The target is a thioredoxin-dependent peroxiredoxin: MSTLTVEIGQPAPDFTLPASNGSQVSLSDFRGKYVVLYFYPRDNTPGCTQEAQDFRDAMEAFQARDAVIVGVSPDPLPSHEKFIAKHDLPFLLLSDVEHKAAEMYGVWQLKKMAGKEYYGVVRSTFLIDPQGRLAREWRNVRVKGHVQDVLQALDERYKQERCTRQDEH

The starting design was a 79-residue minibinder: GLSKAEIRRLIRRVKRKIRRLKRELRQAKRDAKREYRREKSKKGRRRILVLADVMVRNIRWAIRKNRKKLRRLKKELAQ

A model of the two together, with the target as the first chain:
């Protein structure tokens, strides 16, 4: 039995992982905020570095839309701590050494490189609304332009939600 | 480049933003403390601490970013 399929409009699977702030963090700890949950293969590679820097450089725009950014990779916490310090990353990185969150989200997959097969994280991003439901997903992400695409999707949902609240009497 | 008058105007704008961010930082800490005291459950308290930690980290990063910008502008003004 697999619960690896995540569907738009349904609750995003919850998990608890060690975080770069020294605590255990669950996805459900962020109720009331949008969550940009992004999975990446490994700290310090060129693509993962660029993606983290793009999210960092857009952080104020995400915060203005009541969103938090949360990164997840299989790296241990000491690697995350060094990665954060090296690139001045303002958001939490979670350590998924046993790839359980990646499996829940269907992003732990068999990959091929240089004729060899191995399991790893497929770069993916999930936009989760303040009620914990999946609003959007991006799978097999190419880094160029990605963070702006996520920000645009968030902005559209954030503006729609504020318009609905303003119409209340 | 920019004229000295334009640089001084940008310096004032950055100083105002840093002051606003410092106020937001203090308010975020006070709000979290108040919410923590009112919350009875362990799970609710953990959530309050996690959200507050994320907010504080974001504001501190923004202050650092603006302080770097301020230093660059002051150096440019001195040229």
């Amino acid at each position: 039995m697999s619960t690896l399929t995540v569907e738009i409009g349904q609750p995003a699977p919850d998990f608890t992982l060690p975080a770069s702030n020294g605590s255990q963090v669950s996805l459900s700890d962020f109720r009331g905020k949008y969550v940009v949950l992004y999975f990446y293969p490994r700290d310090n590679t060129p693509g993962c570095t660029q993606e983290a820097q793009d999210f960092r450089d857009a952080m104020e725009a995400f915060q203005a839309r009541d969103a938090v950014i949360v990164g997840v990779s299989p790296d241990p916490l000491p690697s995350h701590e060094k990665f954060i310090a090296k690139h001045d990353l303002p958001f939490l990185l979670l350590s998924d050494v046993e790839h359980k969150a990646a499996e829940m989200y269907g992003v732990w997959q068999l990959k091929k490189m240089a004729g060899k097969e191995y399991y790893g994280v497929v770069r993916s991003t999930f936009l989760i609304d303040p009620q914990g439901r999946l609003a959007r997903e991006w799978r097999n992400v190419r880094v160029k332009g990605h963070v702006q695409d996520v920000l645009q999707a968030l902005d559209e949902r954030y503006k729609q939600e504020r318009c609905t609240r303003q119409d209340e009497h | 480049g920019l004229s000295k008058a334009e640089i001084r105007r940008l310096i004032r704008r950055v100083k105002r933003k840093i002051r606003r961010l410092k106020r937001e930082l203090r308010q975020a800490k006070r709000d979290a403390k108040r919410e923590y005291r009112r919350e009875k459950s362990k799970k609710g308290r953990r959530r309050i601490l996690v959200l507050a930690d994320v907010m504080v980290r974001n504001i501190r990063w923004a202050i650092r970013k603006n302080r770097k910008k301020l230093r660059r502008l002051k150096k440019e003004l001195a040229q």

The site centered on a hydrophobic patch formed by target V25, F30, V68 and L92, with N21 alongside. Target D29 and R31 flanked one end, while M59, P90 and the acidic E60 and D88 lay toward the other. The binder laid its second helix across this surface. All structures and binding effects described here were computed, and none were measured. Each trial was built on, and compared with, the best design so far, called the baseline.

## Trial 1: R46E

Binder R46, early in helix 2, only grazed target Q24, S26 and D29. After R46E, the binder showed a predicted loss in affinity relative to the baseline. The glutamate held no steady contact, and its negative charge may have been unwelcome near target D29.

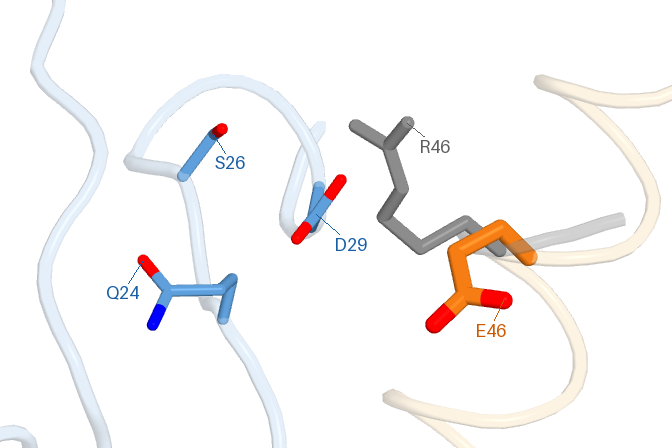
R46E near target Q24, S26 and D29, with the old side chain in gray, the new one in orange and target residues in blue. Each close-up shows one of several predicted models, with close polar atoms joined by dashes; the discussion ignores those that don't recur across predictions.

## Trial 2: D53S

Binder D53, in helix 2, rested against target N21 and hydrogen-bonded to it. The D53S variant was expected to bind more weakly than the baseline. Serine merely brushed target N21 and L92, and binder R57 also lost its contact with N21. The shorter side chain probably could not maintain the hydrogen bond.

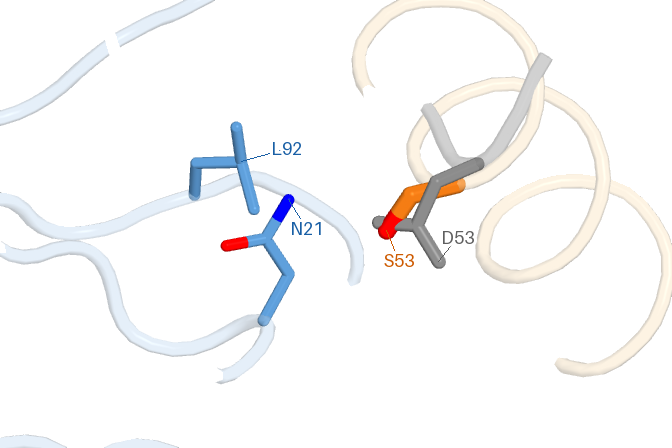
D53S beside target N21 and L92.

## Trial 3: V54I and R64H

Two helix 2 residues changed: V54, which sat against target V68 and L92, and R64, which formed a salt bridge with target D88. The predicted outcome for binding was a large decline, and the complex could not be modelled reliably. Isoleucine may have crowded the patch, or the mostly neutral histidine may have given up the salt bridge, but neither mutation was tried alone.

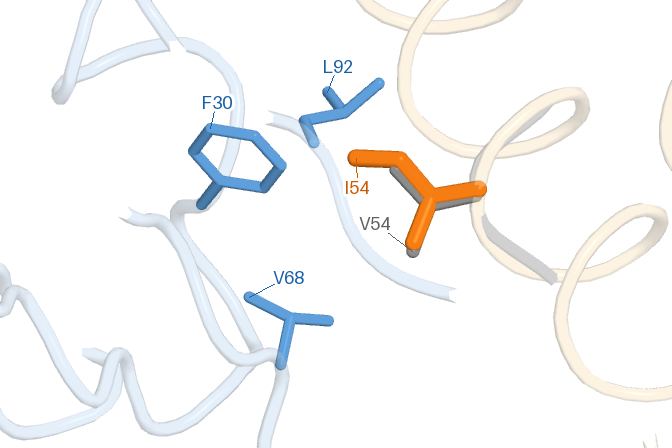
V54I laid onto the baseline pose, with target F30, V68 and L92.

## Trial 4: R47K

Binder R47, in helix 2, leaned on target D29. With lysine in its place, predicted affinity fell below the baseline. K47 still touched D29 and also reached target R31, hydrogen-bonding to its backbone, so the contacts did not explain the loss.

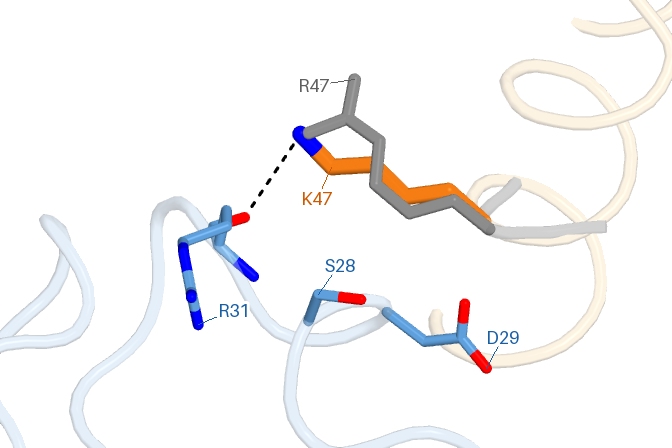
R47K with target S28, D29 and R31.

## Trial 5: L51N and W61R

In helix 2, L51 lay against target F30, while W61 contacted target R56, M59, E60, D88 and P90 and hydrogen-bonded to D88. The double mutant was predicted to bind far more weakly than the baseline, and no dependable binding pose emerged. Trading two hydrophobic side chains for polar ones likely removed important packing, though this trial could not divide the blame.

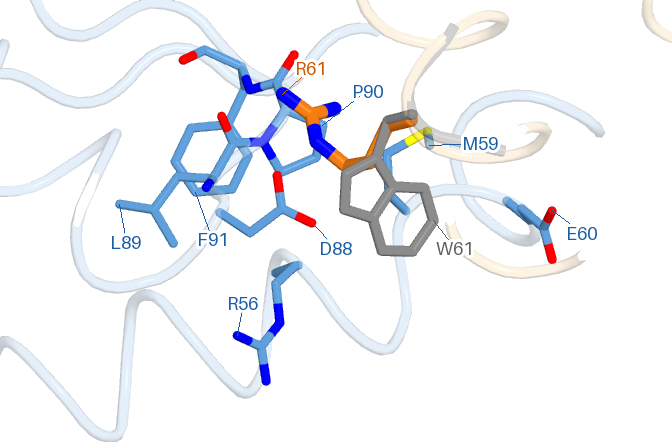
W61R overlaid on the baseline pose, among target R56, M59, E60, D88 and P90.

## Trial 6: L51R

Binder L51, the neighbor of target F30, was changed to arginine. The computed result was a decline in binding. R51 kept the F30 contact, touched target D29 and hydrogen-bonded to the backbone of target R31, while binder V54 also reached F30. These added contacts offered no clear reason for the decline.

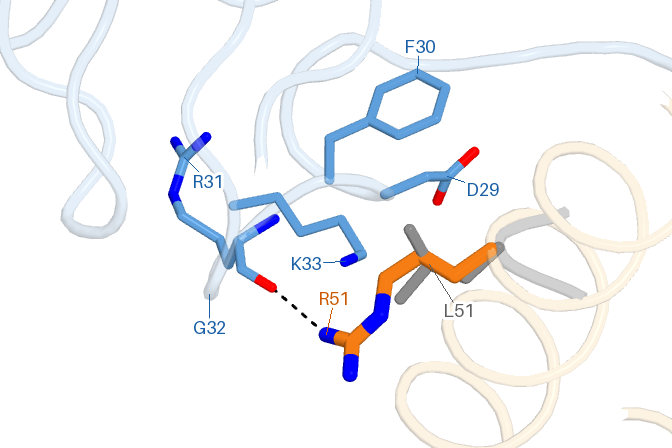
L51R beside target D29, F30, R31 and K33.

## Trial 7: W61L

Binder W61 spanned the target surface from M59 and E60 to D88 and P90. After W61L, the binder showed a large predicted loss in affinity and could not be placed on the target with confidence. Leucine is hydrophobic too, so the position probably needed the indole's broad face, its hydrogen-bond donor, or both.

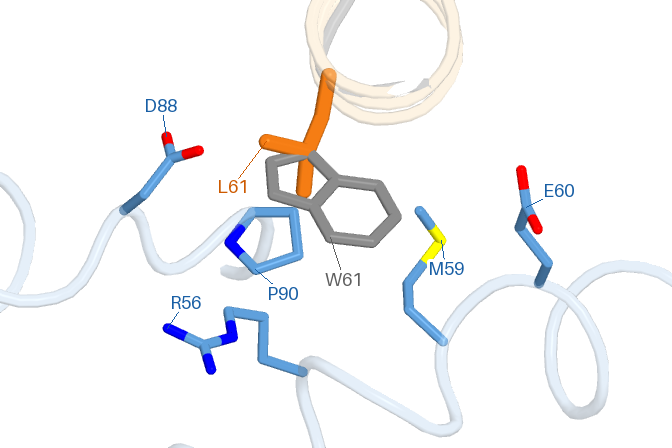
W61L laid onto the baseline pose, with target R56, M59, E60, D88 and P90.

## Trial 8: R46P

Proline replaced binder R46, which made only glancing contact with target Q24, S26 and D29. This variant was expected to bind much more weakly than the baseline. P46 had no lasting target contact, although binder L51 picked up target K33. Proline lacks a backbone NH and restricts backbone geometry, so it may have disturbed this end of helix 2.

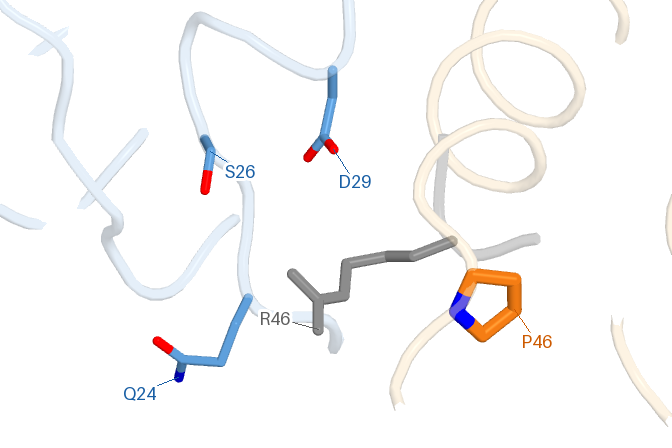
R46P near target Q24, S26 and D29.

## Trial 9: A62L

Binder A62, in helix 2, scarcely reached target E60 and was changed to leucine. The predicted outcome for binding was an improvement, and A62L became part of the baseline. L62 packed against target M59 and E60, and binder N58 gained a hydrogen bond to target Q63. The larger side chain probably covered nonpolar surface that alanine had left exposed.

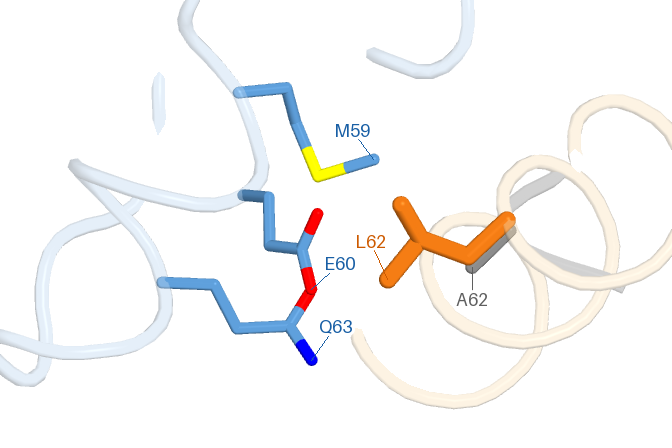
A62L with target M59, E60 and Q63.

## Trial 10: D53E and R57K

Both of these helix 2 residues met target N21, D53 through a hydrogen bond and R57 through packing. After the two mutations, predicted affinity dropped far below the baseline, with no trustworthy pose to inspect. Both charges were preserved, which suggested that length or shape mattered at one or both positions.

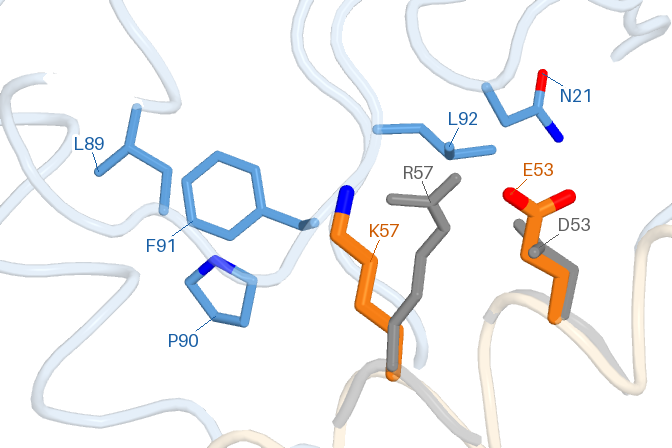
D53E and R57K overlaid on the baseline pose, with target N21, P90 and L92.

## Trial 11: R20Y and L51E

Binder R20, in helix 1, had no steady target contact, whereas L51 rested on target F30. The variant was predicted to bind far more weakly than the baseline, and its placement was uncertain. A glutamate beside target F30 and the acidic D29 was a plausible cause, but an effect of R20Y could not be excluded.

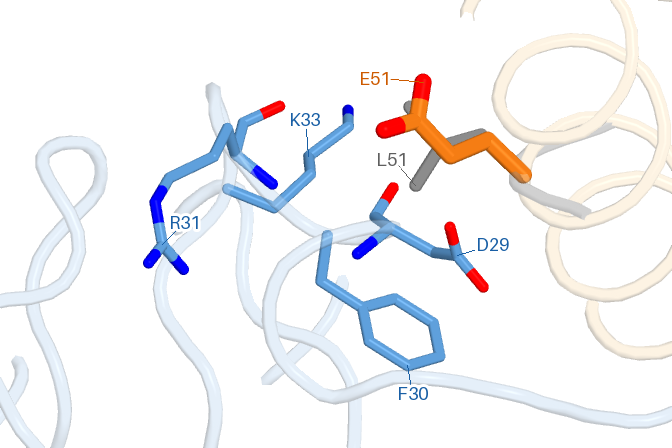
L51E laid onto the baseline pose, near target D29, F30, R31 and K33.

## Trial 12: R46H

In the current baseline, binder R46 hydrogen-bonded to target S26 and the Q24 backbone and formed a salt bridge with D29. It was changed to histidine, and the computed outcome was a steep decline in binding. H46 kept no steady contact, though binder R47 gained a hydrogen bond to the backbone of target S28. In this background, the shorter, mostly neutral ring apparently could not replace arginine's polar contacts.

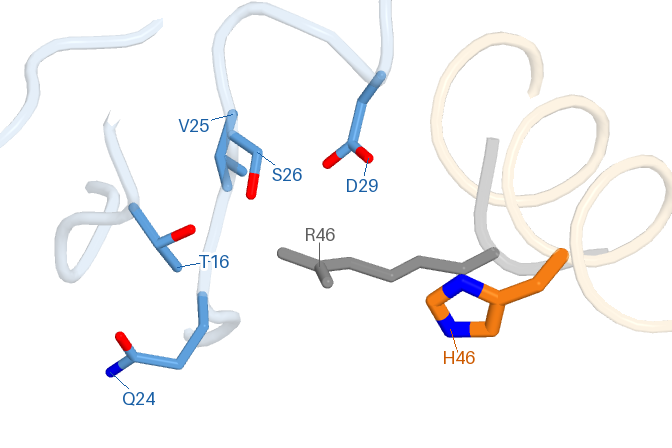
R46H with target Q24, V25, S26 and D29.

## Trial 13: K17E and L51V

Binder K17, in helix 1, formed a salt bridge with target E60, and L51 lay against target F30. With both mutated, the binder showed a predicted loss in affinity. E17 lost the salt bridge and V51 touched target K33 instead of F30, while binder K68 gained a salt bridge with target D88. Either lost contact could have outweighed the gains.

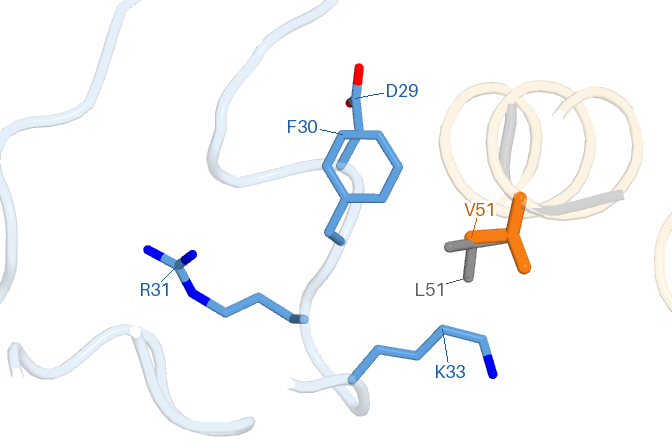
L51V beside target D29, F30, R31 and K33.

## Trial 14: R46H and L51K

Binder R46 engaged target Q24, S26 and D29, and L51 contacted target F30. The R46H and L51K variant was expected to bind more strongly than the baseline, and both mutations were carried forward. H46 hydrogen-bonded to target D29 and the Q24 backbone. K51 kept the F30 packing and hydrogen-bonded to the backbone of target R31, while binder R47 gained packing and hydrogen bonds with target S28.

Since R46H alone had fared badly on the same baseline, L51K made the difference, perhaps by settling the helix where histidine could reach its partners. L51K was never tried alone, however, and arginine had made similar contacts there without benefit in an earlier background.

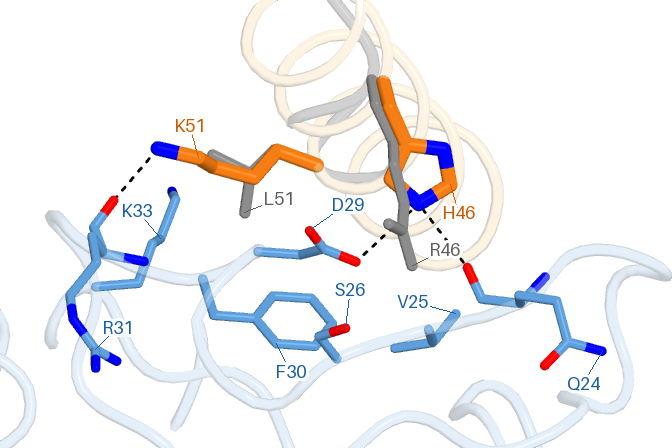
R46H and L51K with target Q24, S26, D29, F30 and R31.

## Trial 15: D53Q

Binder D53, still hydrogen-bonded to target N21, was changed to glutamine. The predicted outcome for binding was a large decline. Q53 kept that bond, but the pose shifted: binder H46 lost its bond to target D29, and R47 lost its packing and backbone hydrogen bond with target S28. Accommodating the longer side chain may have displaced the helix.

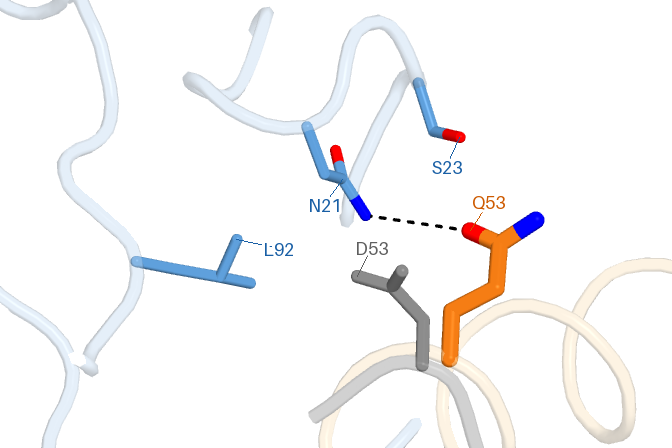
D53Q near target N21, S23 and L92.

## Trial 16: E39T

Binder E39 sat in a loop without steady target contact. After E39T, predicted affinity was about level with the baseline, and the mutation was not kept. Threonine made no steady contact either, so the position was probably too remote to matter much.

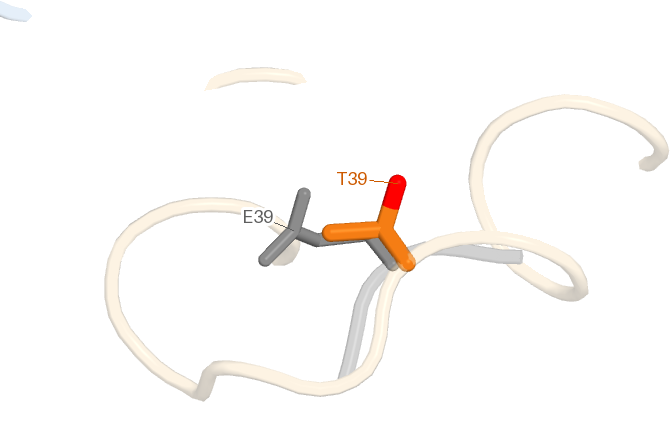
E39T, with no target residue close enough to be drawn.

## The final design and the target's preferences

The best design carried R46H, L51K and A62L, had a confidently modelled interface, and was predicted to bind better than the start: GLSKAEIRRLIRRVKRKIRRLKRELRQAKRDAKREYRREKSKKGRHRILVKADVMVRNIRWLIRKNRKKLRRLKKELAQ

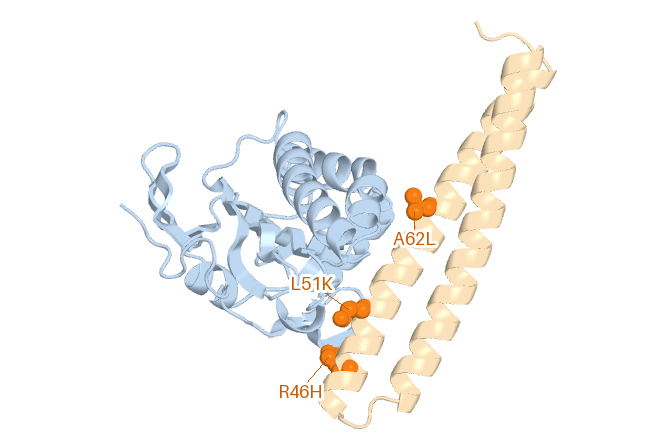
The final complex, with the target in pale blue, the binder in pale orange and the side chains that differ from the start as orange spheres.

The predictions favored a helix with a hydrophobic center and polar contacts around it. Binder V50 and V54 covered the patch around target F30, tryptophan at 61 reached from target M59 to D88 and P90, and leucine at 62 extended the packing on M59 and E60. Binder K17 and R64 supplied positive partners for target E60 and D88, though neither was mutated alone. Opposite target N21, aspartate at 53 was preferred to both serine and glutamine.

Near target D29, the predictions favored arginine at binder position 47 and treated 46 and 51 as a pair: histidine with lysine did best, ahead of arginine with leucine. They argued against proline or glutamate at 46, histidine there without K51, and giving up W61. Even conservative swaps such as R47K cost predicted affinity, so neither chemical similarity nor extra contacts was a safe guide.